Scientist: A lone tryptophan, flanked by a valine and a tyrosine on a strand, marks this site on an Lrp/AsnC family transcriptional regulator from Thalassospira.

The target reads: MIVKTVAVVDPALVGRPLKAVINLEFHRHGNQYRQDFITKTRQLAAVRQCYIVTGEVTGVLILHMQDMAEYTALCETLFDADENIVWYRTYIVTETLKDEAVIGV

The starting minibinder reads: DSAETVEEEAEELKGYSYAELAEALSELPIDKRNTKEELVEQMRRALIYIIALEGRGSDPEFRQLLDFAYSRLRFAERRYRRLEEAEQ

This is the structural model for those sequences.
Amino acid sequence: MIVKTVAVVDPALVGRPLKAVINLEFHRHGNQYRQDFITKTRQLAAVRQCYIVTGEVTGVLILHMQDMAEYTALCETLFDADENIVWYRTYIVTETLKDEAVIGV
Amino acid sequence: DSAETVEEEAEELKGYSYAELAEALSELPIDKRNTKEELVEQMRRALIYIIALEGRGSDPEFRQLLDFAYSRLRFAERRYRRLEEAEQ
């Protein structure tokens, strides 16, 4: 059964050419401490993917943004205001080698 | 004089590619644990990149990096000021 058909679009063609990877660490681990963060990430169109991962880095986000002004505002809203975030580091994507939006089987 | 100025350090970076500068700037995280001394060093590092990038701001990619370096400076300045106020 096909649940949904999606189109793969180039973010630059839809006005979001700035792509970044965010690594971060949470103070407290577990979803009861991250509810505001989870809600905000789901509401922000710029946040394309958000993962909780193993290791010293506990969160990884993929962001697609219009420009650095959007990046700065997003950081203020999502990261700087969240007391459960210890640090975050931004990696500007310089080249995308593969980016598949569809389910690979 | 043994101290290297921010201008001298910035001059070394002016030949770097977009990818090299983007990599270097990823070394300026936002870390809420930083002390005042660490924030001063972070401000110094951000300033080096700002100086290195100012002459290249007409290129959209380097403009992007320049704006990112400014964001790192502004964060460190705001955080430093908050710590100063908390000590009063």

How do they meet?

Colleague: Every structure and outcome here is a model's prediction, untested by experiment. A binder loop pairs backbone to backbone with the target's Val86 and Tyr88. The binder's fourth helix lies against the target helix bearing Met68 and Tyr71, while its second helix reaches Tyr91 and Thr94.

Scientist: Take I30R with F68L. In the binder's loop, Ile30 rests on target Tyr88; in its fourth helix, Phe68 covers target Met68, Tyr71 and Thr90.

Colleague: Computed binding goes down. Arg30 hydrogen-bonds to target Tyr71, which loses its bond to binder Arg72, and Leu68 trades target Thr90 for Ile92. The new bond may merely replace an old one.

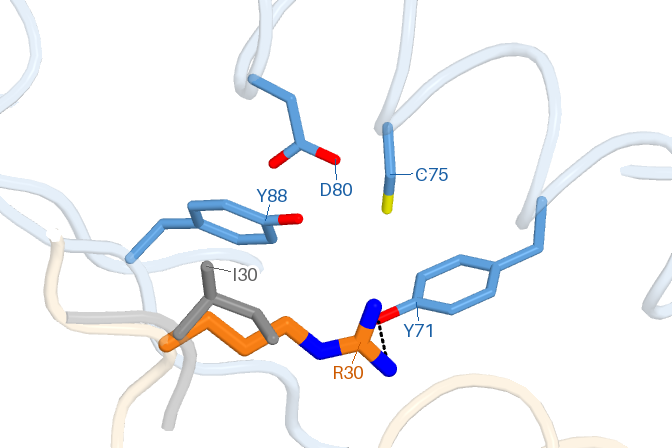
I30R near target Tyr71, Asp80 and Tyr88, with the old side chain gray, the new orange and the target blue. Throughout, dashed lines are the polar contacts of just the one model drawn; only those that persist from model to model count as bonds in the text.

Scientist: What about R33K and F68A? The loop's Arg33 leans on target Val86, and Phe68 still covers its patch.

Colleague: The pair is predicted to be strongly deleterious, with no reliable bound arrangement. Alanine may leave a hydrophobic gap, though either edit could be responsible.

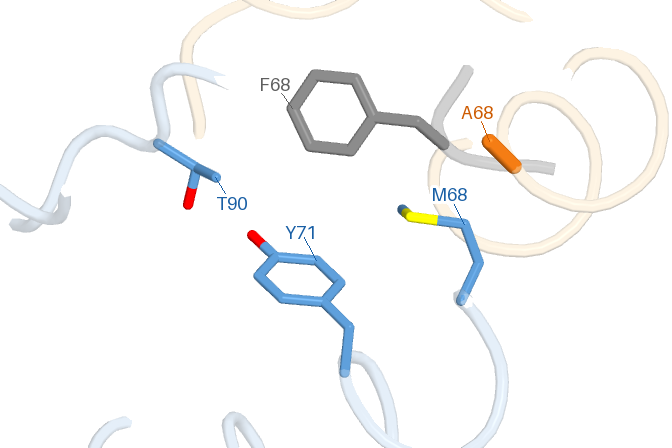
F68A beside target Met68, Tyr71 and Thr90.

Scientist: And D31S with F68K, replacing that same ring and the loop aspartate against target Trp87?

Colleague: Computed binding goes down sharply, and the binder cannot be placed with confidence. Lysine's charge plausibly suits that largely nonpolar patch poorly.

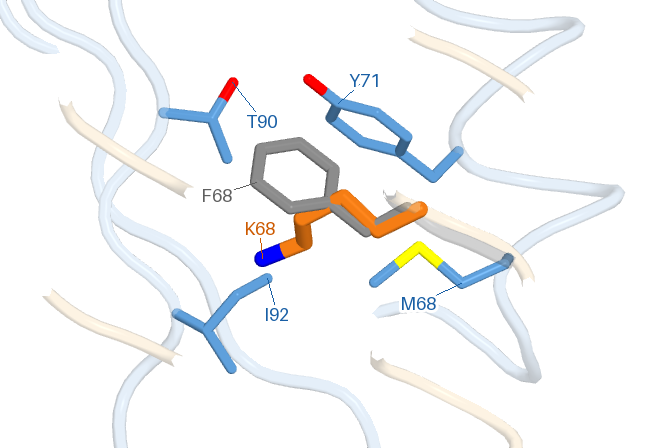
F68K, laid onto the parent's pose, with target Met68, Tyr71, Thr90 and Ile92.

Scientist: P29A and R33I change loop residues touching target Arg89 and Val86, respectively.

Colleague: The prediction is strongly deleterious, again without a trustworthy structure. Losing proline's rigidity or adding a branched side chain might disturb the loop.

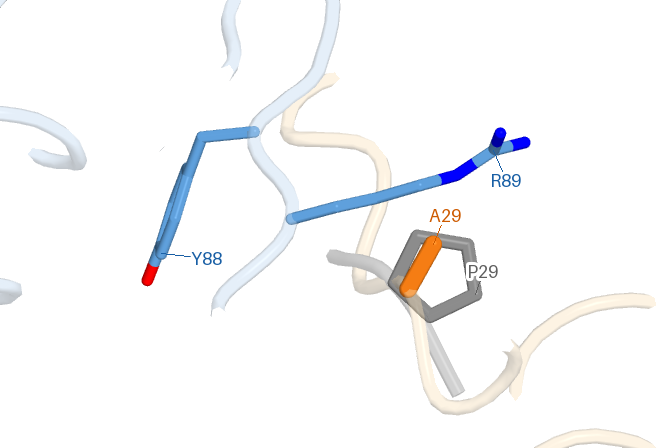
P29A beside target Tyr88 and Arg89.

Scientist: Consider A19F and F75I. Second-helix Ala19 grazes target Thr94, and fourth-helix Phe75 lies against target Asp80.

Colleague: This candidate is predicted to be neutral, so the parent sequence stays. Phe19 settles on target Thr94 and Ile75 on target Cys75, while binder Arg72 loses its hydrogen bond. Gains and losses may cancel.

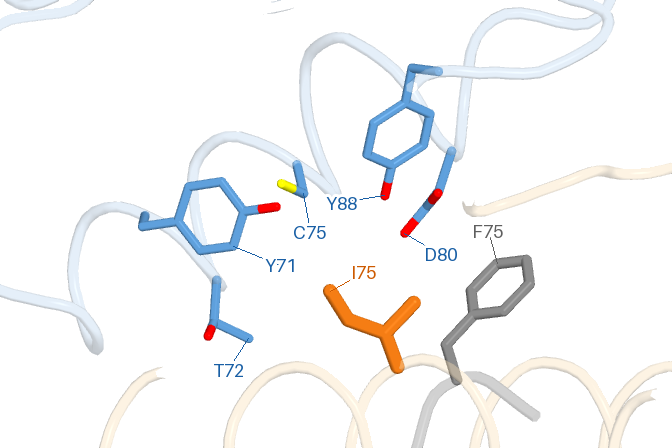
F75I among target Tyr71, Cys75 and Asp80.

Scientist: How do Y18W and I30W fare? Second-helix Tyr18 touches target Thr94, and Ile30 sits on target Tyr88.

Colleague: Down goes computed binding. Trp18 adds target Ile92, and Trp30 spreads over target Phe79, Ile85 and Trp87 and hydrogen-bonds to Asp80. But binder Phe75 leaves that aspartate and binder Ser26 loses its bond to target Arg89, so the bulk may displace neighbors.

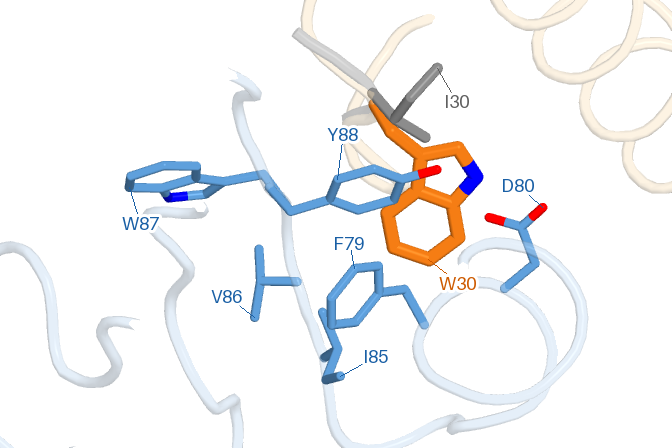
I30W among target Phe79, Asp80, Ile85, Trp87 and Tyr88.

Scientist: Suppose P29A comes with R33G, altering the contacts with target Arg89 and Val86.

Colleague: Computed binding goes down a long way. Ala29 still touches target Arg89, but Gly33 holds nothing steadily, and binder Lys32 loses its bond to target Ile85's backbone. A floppier loop could explain that.

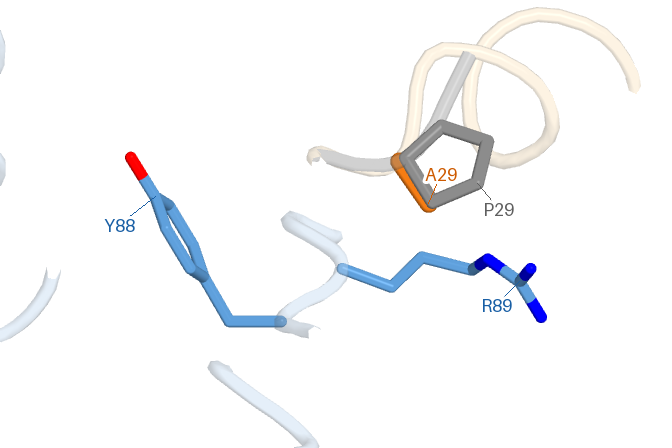
P29A near target Tyr88 and Arg89.

Scientist: I30L and F68M swap the residues on target Tyr88 and the Met68 patch for other hydrophobics.

Colleague: They are predicted to be strongly deleterious. Leu30 keeps isoleucine's contacts, Met68 of the binder misses target Tyr71, and binder Arg78 gains a salt bridge to target Asp80. Losing the tyrosine may matter, but these contacts hardly explain so large a drop.

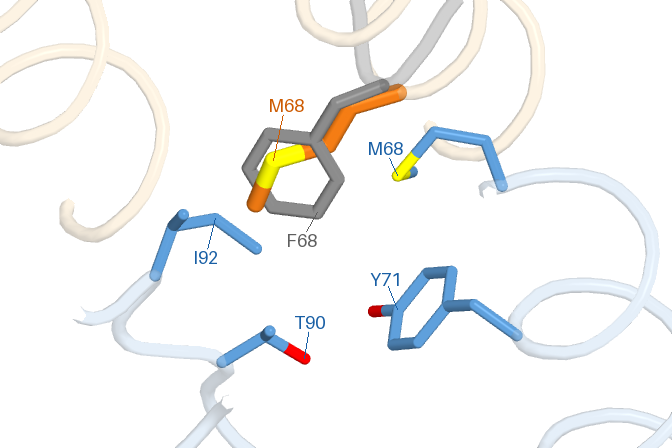
F68M with target Met68, Tyr71, Thr90 and Ile92.

Scientist: Now S26E and R72L. Second-helix Ser26 touches target Tyr91 and makes a backbone hydrogen bond with Arg89; fourth-helix Arg72 bonds to target Tyr71.

Colleague: Computed binding goes down steeply, leaving no dependable model of the complex. Glutamate may be too large so close to the strand, though its effect isn't isolated.

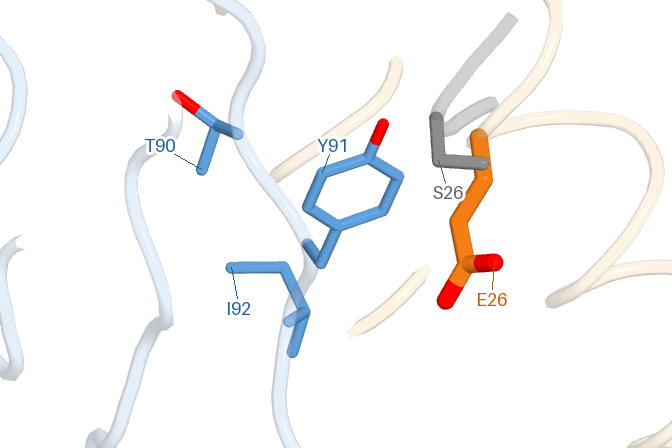
S26E beside target Thr90, Tyr91 and Ile92.

Scientist: What of D67G with S71H, both in the fourth helix? Asp67 contacts target Met68, while Ser71 only brushes target Tyr71 and Thr72.

Colleague: Computed binding goes up, and both edits enter the parent sequence. Gly67 scarcely meets the target, but His71 nestles against target Thr72 and Cys75 and hydrogen-bonds to Asp80. Binder Arg79 also gains a salt bridge to target Glu83. Histidine plausibly fills space serine left empty, although the edits share the credit.

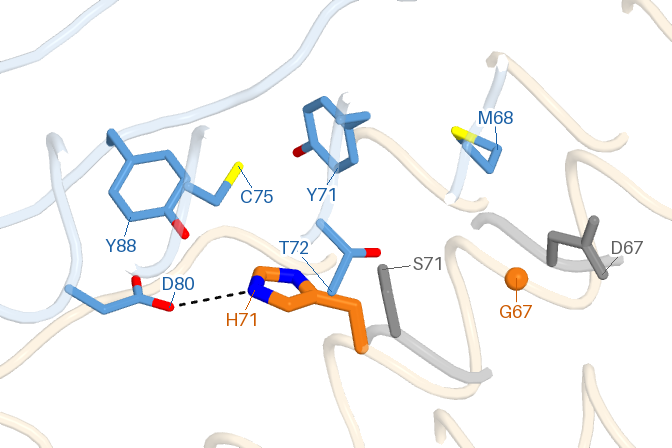
S71H and D67G with target Met68, Tyr71, Thr72, Cys75 and Asp80.

Scientist: From there, Y18G and F68L? Tyr18 now just skims target Ile92 and Thr94, while Phe68 touches target Met68, Tyr71, Thr90 and Ile92.

Colleague: The predicted effect is neutral, and neither is kept. Gly18 has no lasting contact, and Leu68 retains target Tyr71 and Thr90. Binder His71 switches its hydrogen bond from target Asp80 to Tyr88. Apparently neither aromatic ring is essential here.

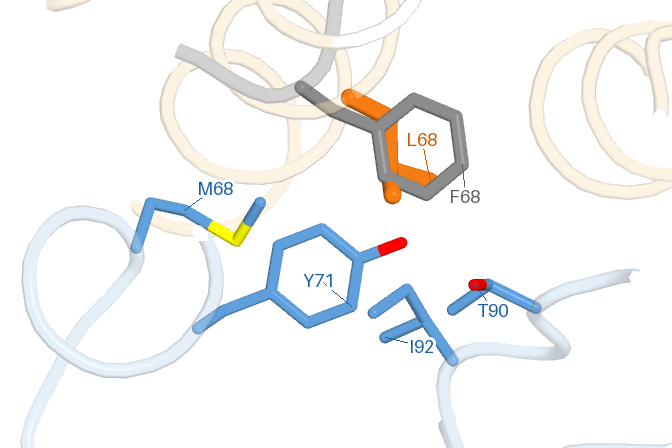
F68L with target Met68, Tyr71, Thr90 and Ile92.

Scientist: Q64R and R79D are in the fourth helix, where Gln64 meets target Met68 and Arg79 pairs with target Glu83.

Colleague: That combination is predicted to be deleterious. Arg64 shifts to target Pro17, Asp79 loses the salt bridge, and binder His71 lets go of target Asp80. A negative charge probably sits badly near those acidic residues.

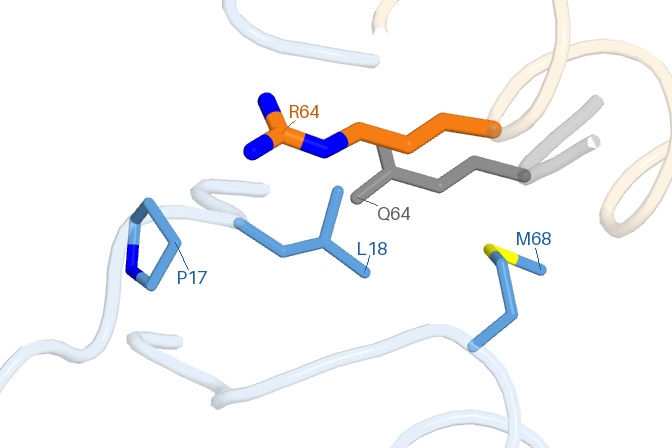
Q64R near target Pro17, Leu18 and Met68.

Scientist: How about F68R with R82V? Phe68 occupies its usual patch, and Arg82, farther along the helix, barely reaches target Glu83.

Colleague: Computed binding goes down. Arg68 keeps target Met68 and bonds to Thr90's backbone but abandons Tyr71, while Val82 makes no stable contact. Binder Arg72 loses its bonds to target Tyr71 and Thr90, perhaps because neighboring arginines repel.

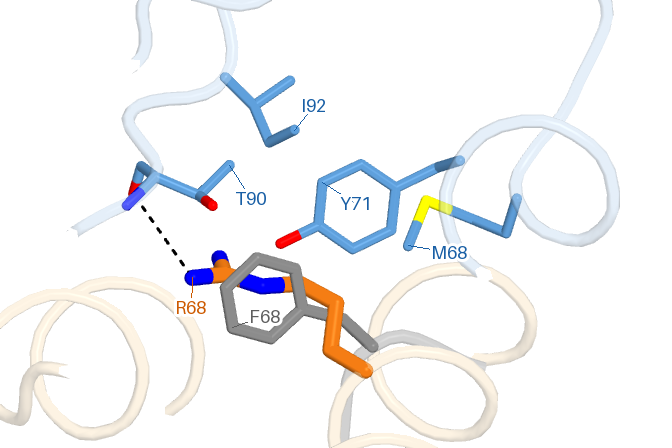
F68R with target Met68, Tyr71, Thr90 and Ile92.

Scientist: And E27R with D31S? Second-helix Glu27 forms a salt bridge with target Arg89, and Asp31 rests on target Trp87.

Colleague: Predicted to be deleterious. Arg27 hardly contacts target Arg89, and Ser31 only brushes target Val86 and Trp87. Replacing an attraction with like charges probably hurts, even though binder Arg33 gains a salt bridge to target Glu25.

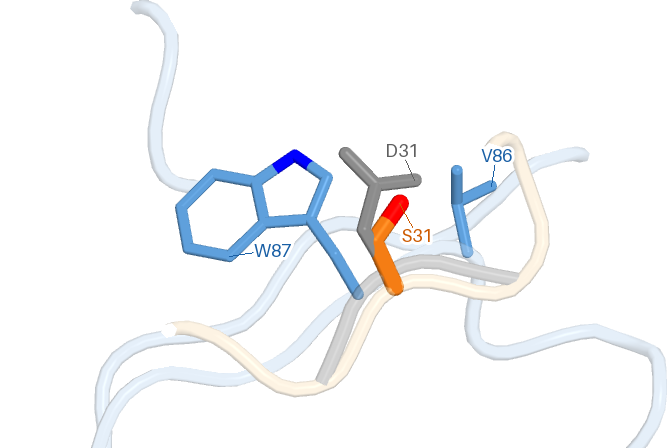
D31S beside target Val86 and Trp87.

Scientist: E27K changes that same partner of target Arg89, alongside K32F. The loop's Lys32 hydrogen-bonds to the backbone of target Phe79, Asp80, Asp82 and Ile85.

Colleague: Here computed binding goes down. Lys27 finds no steady partner. Phe32 keeps the backbone pairing with target Val86 and lies against Asp80, Ile85 and Tyr88, but a phenyl ring cannot replace lysine's hydrogen bonds. Lysine likely suits the carbonyl oxygens exposed where the target helix ends.

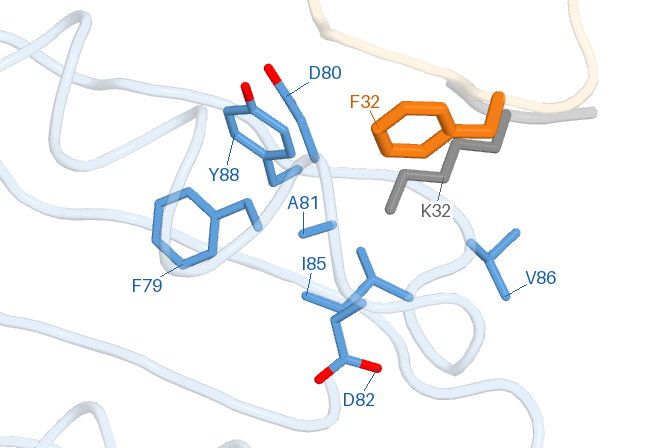
K32F among target Phe79, Asp80, Asp82, Ile85 and Tyr88.

Scientist: What happens with F68L and R72H? Phe68 spans target Met68, Tyr71, Thr90 and Ile92, and Arg72 bonds to target Tyr71 and Thr90.

Colleague: This candidate is predicted to be beneficial, and both edits are kept. Leu68 holds target Tyr71 and Thr90, while His72 has no persistent contact. Binder Gln64 gains target Leu18 and Ile92, and binder Pro29 gains target Trp87, though binder His71 loses its bond to target Asp80. Smaller side chains may let the helix settle differently, but the contacts don't fully explain the gain.

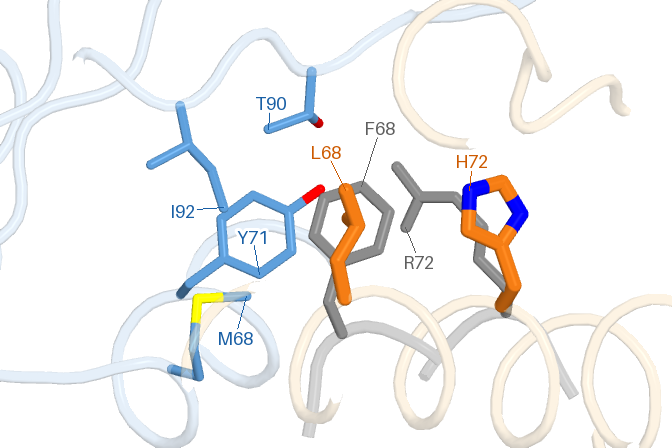
F68L and R72H with target Met68, Tyr71, Thr90 and Ile92.

Scientist: Which design is best overall?

Colleague: That one, carrying D67G, F68L, S71H and R72H. Its computed binding is far above the starting design's, with a confidently modelled interface.

Its sequence is: DSAETVEEEAEELKGYSYAELAEALSELPIDKRNTKEELVEQMRRALIYIIALEGRGSDPEFRQLLGLAYHHLRFAERRYRRLEEAEQ

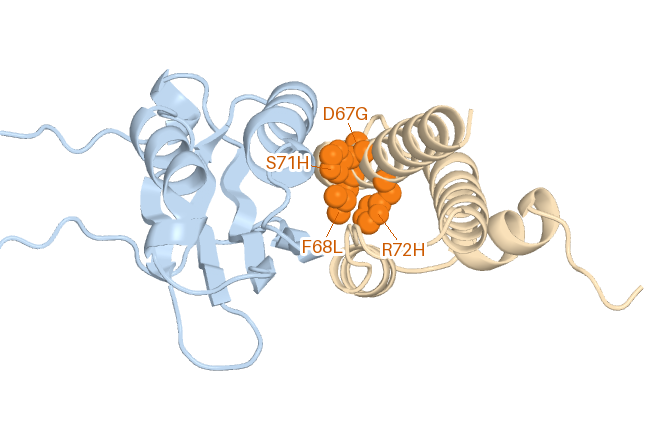
The final complex, target pale blue and binder pale orange, with side chains that differ from the start as orange spheres.

Scientist: So what does this target want?

Colleague: The predictions favor a binder loop paired with target Val86 and Tyr88, with Ile30 on that tyrosine, Lys32 bonding to the helix-end backbone, and Pro29, Asp31 and Arg33 preserved. Just before it, they favor a small Ser26 and an acidic Glu27 near target Arg89.

In the fourth helix, they favor leucine or phenylalanine at 68 against target Tyr71 and Thr90, histidine at 71 against target Thr72 and Cys75, and positive residues facing the target's acidic stretch, as binder Arg74 and Arg78 do at Glu76. The bonds made by binder Arg72 appear dispensable.

They disfavor alanine, methionine or a positive charge at binder position 68, bulk at 30, and charge reversal at 27 or 79. Since every edit came with a partner, these preferences for single positions remain inferences.